# Designing a nanobody against a Bacillus subtilis sporulation protein

The target is the sigma-G-dependent sporulation-specific SASP protein of Bacillus subtilis.

Target sequence: MDVTLGYLRESLSNHLENEVCQRICKKMLAKRYANEEEFVKDLDDNEMSFLNHVLEKEIKYAQNEQDQKRAKELNEVYELLL

Starting nanobody, numbered sequentially along the chain: EVQLVESGGGLVKPGGSLRLSCAASGFTFSDALMAWFRQAPGKEREFVSAIWDDGEIHYARSVKGRFTISRDNAKNSLYLQMNSLRAEDTAVYYCAALVLLPGSSPYEGYKYWGQGTLVTVSS

Predicted complex (target, then binder):
Amino acid sequence: MDVTLGYLRESLSNHLENEVCQRICKKMLAKRYANEEEFVKDLDDNEMSFLNHVLEKEIKYAQNEQDQKRAKELNEVYELLL
Amino acid sequence: EVQLVESGGGLVKPGGSLRLSCAASGFTFSDALMAWFRQAPGKEREFVSAIWDDGEIHYARSVKGRFTISRDNAKNSLYLQMNSLRAEDTAVYYCAALVLLPGSSPYEGYKYWGQGTLVTVSS
């Protein structure tokens, strides 16, 4: 699995109670994505908005924990949503 | 019909251990993202741990290093080994499944939850 997508799955797992998050995770269950660019192309506007919000929180958390690798990888997905 | 049945909860002293089980039926277990959540009295339900269909595992920060999630696809069962239990781990623990069912749409949110099993950590 792509390293960036691995960090993304971890971040999404923290929000599995959310219905939009569940839809995003279902897409990751239904299809094996090669990279984050391929994955983002399958998201609708609501899913992109939700993911944008989650990534802002998870990147800040990773930075506060001084986890530079996780922060960098998540930011790669975040930049695709801009 | 999807069913998730948790068991293994009980009363345990701080520092003790418990092993929770979840028996699943009504879907292809090996295709599911399986998870444990918990809800303490007066609090929102919170994520505990997840194990993806390919075996990738994630834990909430509060339980990492103390809890171990596992699955047995041959037995359609999900497990949570809880070690070094603390009073703040007291909660009803829920098994949850995220799976694509025949005829369902990946665009519709869906989740299945068990009835819960109570874990009480007290002196």

All structures and effects on binding described here are computed predictions, not laboratory measurements.

## CDR2 and the neighboring loops

What does H58->N do to a CDR2 histidine that rests against target E10 and S13?

Predicted binding is unchanged, and the starting design remains the incumbent, the best so far. Asparagine keeps both contacts and adds a hydrogen bond to target S13. That bond may simply replace one to water, leaving little net gain.

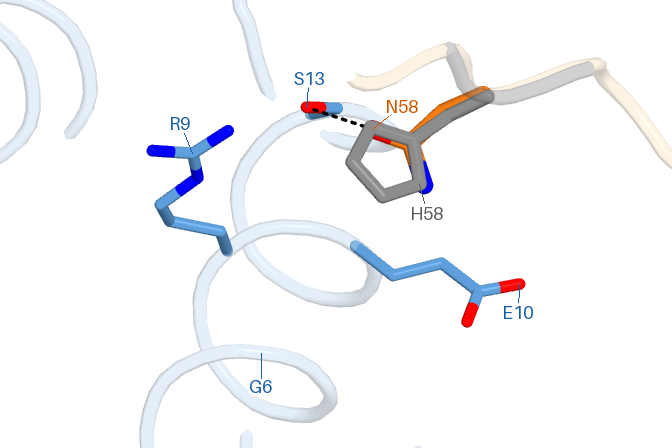
H58->N is shown with the old side chain gray, the new one orange, and target G6, R9, E10 and S13 blue. The close-ups each come from a single predicted structure, whose polar contacts are dashed; the discussion ignores those that don't recur across predictions.

How does E56->S + H58->N + G109->A fare, when binder E56 forms a salt bridge with target R9, H58 meets target E10 and S13, and G109 only grazes the surface?

It is slightly inferior by the score and is dropped. Binder N58 again bonds to target S13, and A109 meets target E19 and R23, but S56 hardly reaches target R9. The lost salt bridge is a plausible cost.

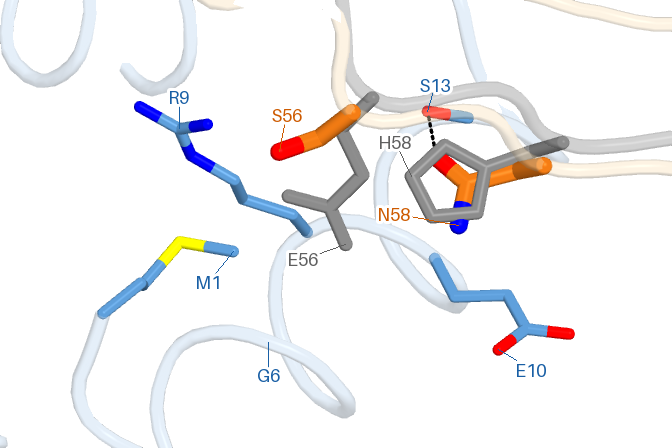
H58->N + E56->S appears with target M1, G6, R9, E10 and S13.

What follows L33->Y + V99->W + Y107->Q, given that binder L33 lies against target L16 and L29, V99 brushes target K26, and Y107 contacts target R23 and K27?

Predicted binding is reduced, so the incumbent stays. Binder Y33 hydrogen-bonds to target S13 while binder W52 loses its own bond there. The new W99 makes little contact, and Q107 meets target R23 and K26. Binder F37 also leaves target L16 and E17, suggesting that the bulkier tyrosine disturbs the fit, although no mutation is isolated.

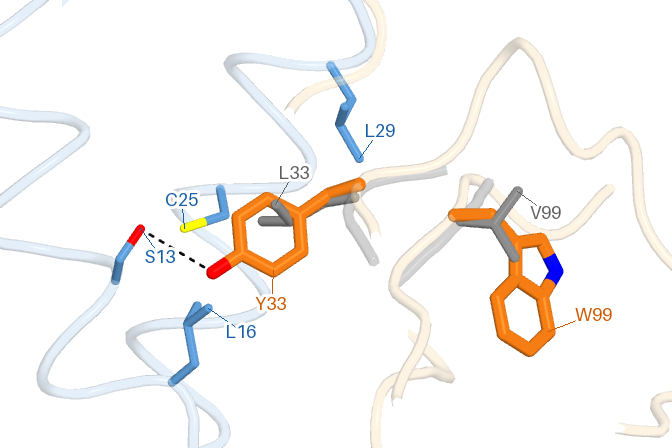
L33->Y + V99->W is drawn with target S13, L16, C25 and L29.

## CDR3 and CDR2 along the target's helices

What happens with K111->L, where the CDR3 lysine leans on target Q22?

The design is predicted to bind more tightly and becomes the incumbent. Leucine keeps the contact with target Q22 and reaches target L16, while framework R45 gains a salt bridge with target E17. Covering a nonpolar residue probably helps, as may the new charge pair nearby.

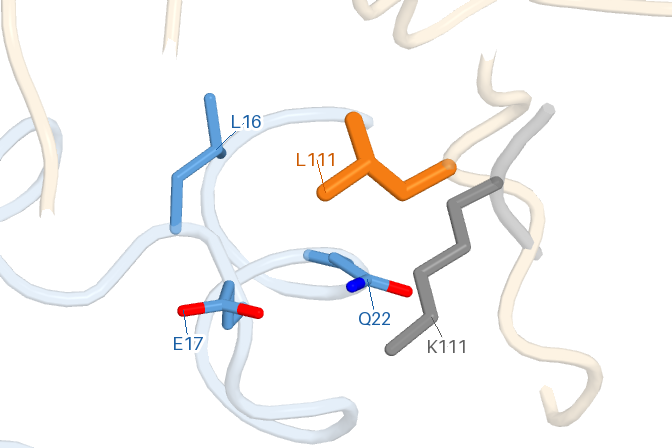
K111->L sits beside target L16, E17 and Q22.

Does E108->D matter at a residue whose backbone hydrogen-bonds to target K26?

The two designs are level by the score, and the incumbent stays. Aspartate makes the same bond, which likely explains the tie: shortening a side chain need not disturb a main-chain contact.

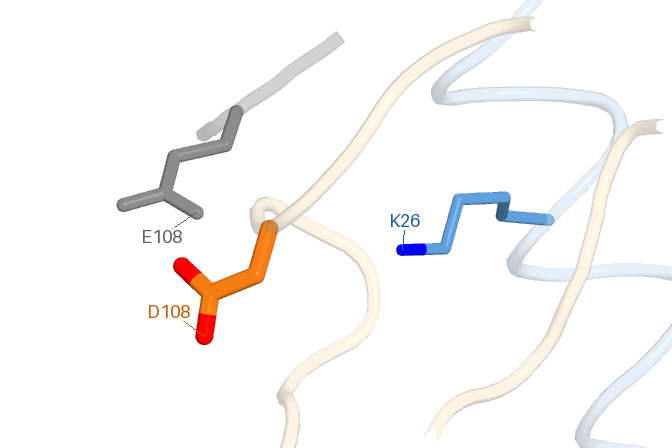
E108->D is shown near target K26, with the old binder laid onto the new pose.

What comes of E56->R + H58->N + L111->S, when binder E56 pairs with target R9, H58 touches target R9 and E10, and L111 covers target L16 and Q22?

Predicted binding is greatly reduced, and the mutations are discarded. Binder R56 pairs with target E10 instead, N58 bonds to target E10, S13 and N14, and S111 bonds to target Q22 but leaves L16. New polar contacts are thus no guarantee of a gain. Reversing the charge beside target R9 is a likely contributor, though this step cannot separate the causes.

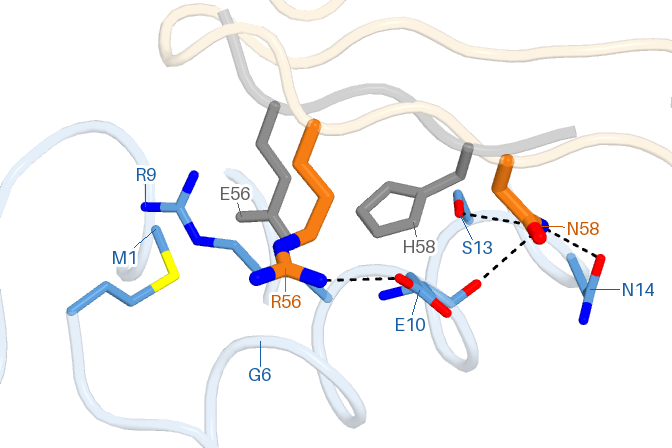
H58->N + E56->R appears with target M1, G6, R9, E10, S13 and N14.

What does G109->A change at a glycine that only skims target E19 and Q22?

Predicted binding stays about the same, so the incumbent keeps glycine. Alanine settles against target Q22 and R23, but framework contacts with target L16 and E17 loosen, perhaps cancelling the benefit.

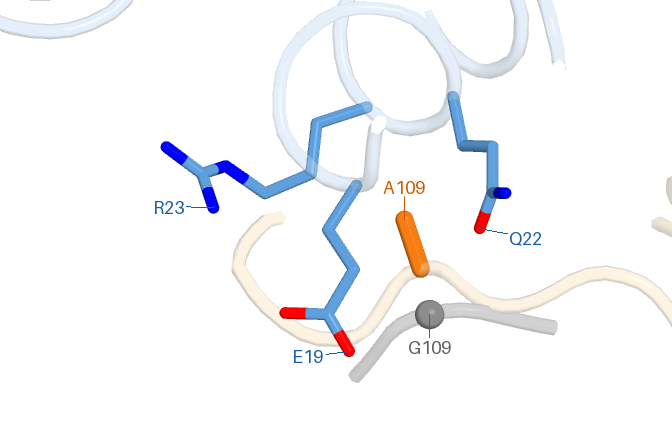
G109->A is drawn with target E19, Q22 and R23.

How does F29->I + Y107->D + E108->S + L111->S compare, where binder F29 has no steady contact, Y107 grazes target R23, E108's backbone binds target K26, and L111 meets target L16 and Q22?

It is equivalent by the score and is not adopted. Binder I29 has no steady contact either, D107 and S108 only brush target K26, and S111 hydrogen-bonds to target Q22. The backbones of binder P106 and G109 now bond to target K26. This rearrangement may offset losing the leucine, which is evidently replaceable in some settings.

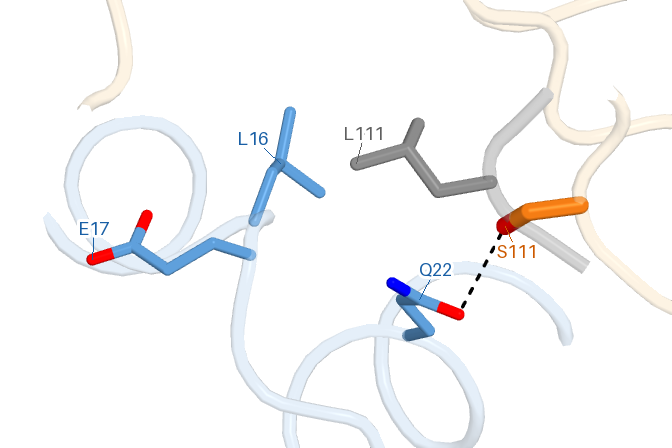
L111->S is shown with target L16, E17 and Q22.

What about H58->F + E108->Y + Y110->S, with binder H58 against target R9 and E10, and the backbones of E108 and Y110 bonded to target K26 and Q22, respectively?

Predicted binding is slightly improved, and all three mutations enter the incumbent. Binder F58 and Y108 keep their predecessors' contacts, while S110 loses the bond to target Q22. The contacts do not explain the gain.

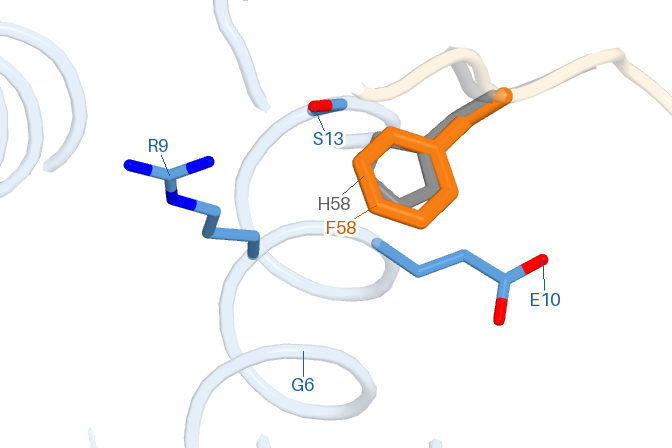
H58->F appears beside target G6, R9, E10 and S13.

What does F58->N do alone, replacing the ring that lies on target R9 and E10?

The result is a tie by the score, so phenylalanine stays. Asparagine touches target E10 and hydrogen-bonds to target S13. Histidine, phenylalanine and asparagine all seem to suit this site, which suggests that the previous gain does not depend on the ring.

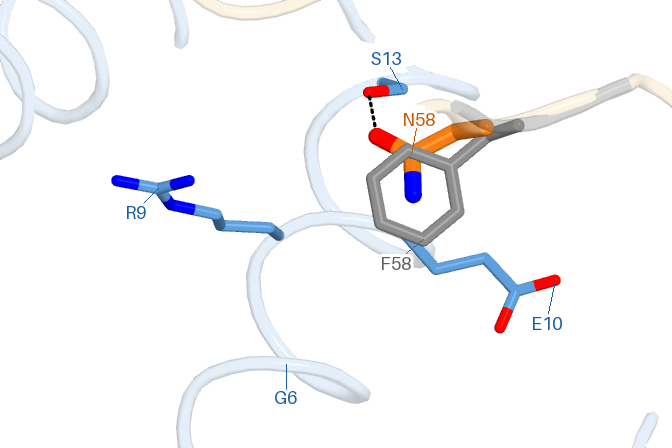
F58->N is drawn with target G6, R9, E10 and S13.

Does S110->K make a difference where serine scarcely reaches target Q22?

Predicted binding is unchanged, as is the incumbent. Lysine only skims target Q22 and K26, so the side chain here probably contributes little.

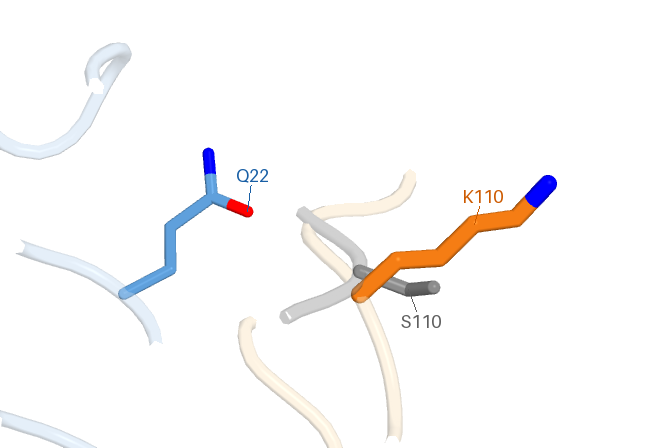
S110->K is shown near target Q22.

## The surface around target R9, L16 and L29

What results from W52->Y + E56->N + Y108->S, when binder W52 spans target R9, C25, M28 and L29 and bonds to S13, binder E56 pairs with target R9, and Y108's backbone binds target K26?

This design is predicted to bind more weakly and is set aside. Tyrosine retains only target R9 and L29, binder N56 trades the salt bridge for a hydrogen bond, and S108 makes just glancing contact. The smaller ring probably cannot cover the nonpolar patch at target C25 and M28, although the other mutations may share the cost.

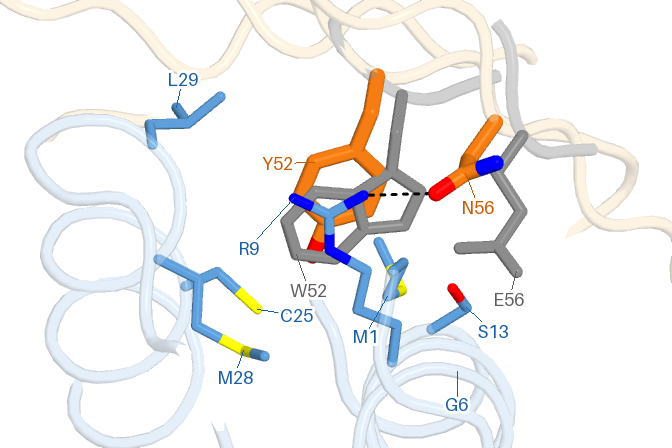
W52->Y + E56->N appears with target M1, G6, R9, S13, C25, M28 and L29.

How does L33->S play out at the CDR1 leucine that touches target L16 and L29?

It is far inferior by the score, and leucine stays. Serine reaches only target L29. Binder L111 also loses target L16, and binder R45 loses its salt bridge with target E17. Because this mutation comes alone, it is strong evidence that position 33 matters, probably as a hydrophobic support for the surrounding contacts.

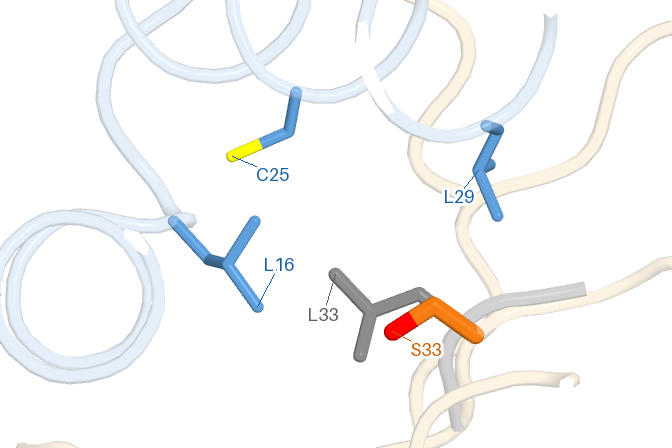
L33->S is drawn with target L16, C25 and L29.

What is the effect of D53->N + E56->D + Y108->S + L111->T, where binder D53 contacts target L29 and R32, E56 pairs with target R9, Y108 bonds to target K26, and L111 rests on target L16 and Q22?

Predicted binding is reduced, leaving the incumbent in place. Binder D56 and S108 preserve the old interactions, but N53 gives up a salt bridge with target R32, and T111 bonds to target Q22 without covering L16. Framework contacts with target E17 also fade. Weaker coverage of that target loop is one plausible cause.

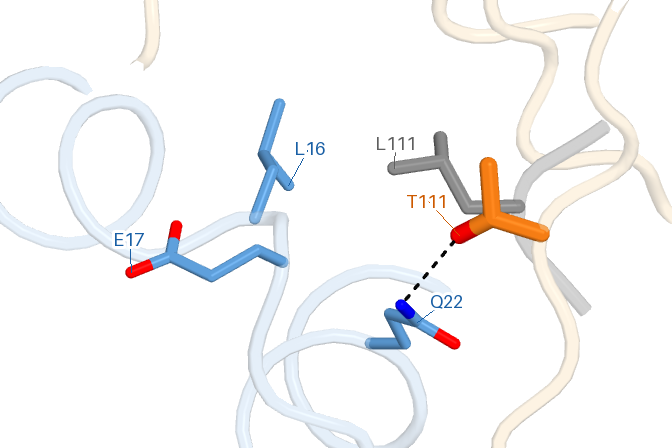
L111->T sits beside target L16, E17 and Q22.

Where does W52->N + E56->T + S110->L + L111->T lead, given binder W52's spread over target R9, C25, M28 and L29, E56's bridge to target R9, S110's light touch on target Q22, and L111's contact with target L16 and Q22?

The design is predicted to bind far more weakly and is dropped. It cannot be placed reliably on the target, so its new contacts are unknown. Removing a large aromatic, a negative charge and a leucine together probably strips away too much of the interface.

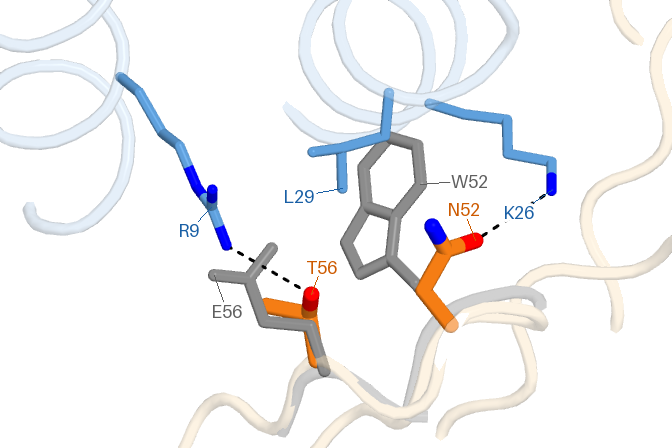
W52->N + E56->T is shown with target R9, K26 and L29, the old binder laid onto the new pose.

## The contacts near target S13 and Q22

What does I57->T + F58->N + Y108->D + S110->Y bring, when binder I57 has no steady contact, F58 lies on target R9 and E10, Y108 bonds to target K26, and S110 grazes target Q22?

Predicted binding is essentially unchanged, and the incumbent stands. Binder T57 remains uninvolved, and the backbones of D108 and Y110 bond to target K26 and Q22. Binder N58 gains a bond to target S13 as binder W52 loses one, which looks like an even exchange.

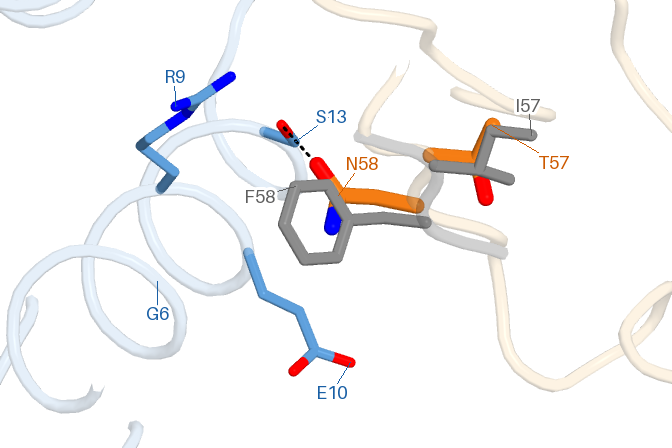
F58->N + I57->T appears with target G6, R9, E10 and S13.

How does D53->N + F58->N + G109->A + S110->K fare, with binder D53 on target L29 and R32, F58 on target R9 and E10, and binder G109 and S110 only brushing the surface around target Q22?

It is slightly superior by the score and becomes the incumbent. Binder N53 swaps a salt bridge for a hydrogen bond to the backbone of target L29, N58 bonds to target S13, and A109 nestles against target Q22 and R23. Binder K110 stays peripheral. Three of these mutations are neutral when tried singly, so the gain may come from N53 or from small effects adding up.

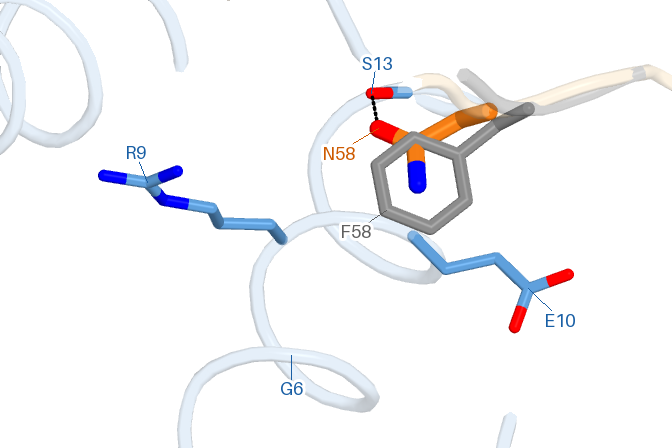
F58->N is drawn with target G6, R9, E10 and S13.

## The interface as a whole

The best design carries D53->N + H58->N + E108->Y + G109->A + Y110->K + K111->L and is predicted to bind far more tightly than the start, with a confidently modelled interface.

Its sequence: EVQLVESGGGLVKPGGSLRLSCAASGFTFSDALMAWFRQAPGKEREFVSAIWNDGEINYARSVKGRFTISRDNAKNSLYLQMNSLRAEDTAVYYCAALVLLPGSSPYYAKLYWGQGTLVTVSS

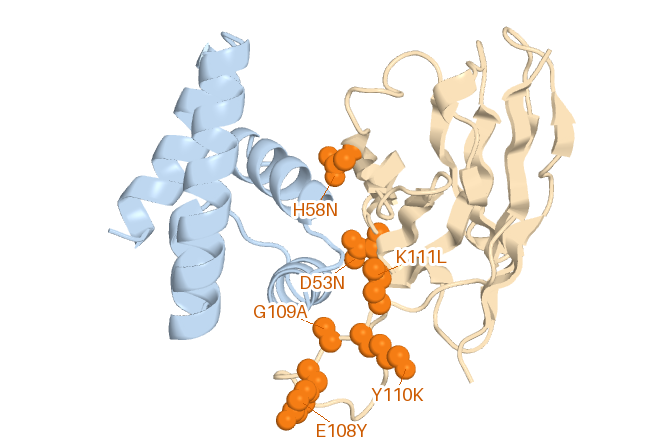
The whole complex shows the target in pale blue and the binder in pale orange, with side chains that differ from the start as orange spheres.

What does this target want from a binder?

The predictions favor a hydrophobic center: binder L33 on target L16 and L29, and binder W52 across target C25, M28 and L29. Binder L98 and L100 adjoin this patch but are untested. Leucine at binder 111 extends the cover of target L16 and gives the clearest single gain, although one combination tolerates serine.

Around that center, the predictions favor acidic side chains near target R9, at binder 56 and probably 54, with framework F37, R45 and W113 meeting target E17. CDR3 holds target K26 largely through its backbone, and binder positions 108 and 110 accept varied side chains, as does 58.

The clearest thing to avoid is a small polar residue at binder 33. Designs with tyrosine at 33, a smaller residue at 52, a neutral or positive one at 56, or threonine at 111 are also predicted to bind more weakly, though that evidence comes only from combined mutations.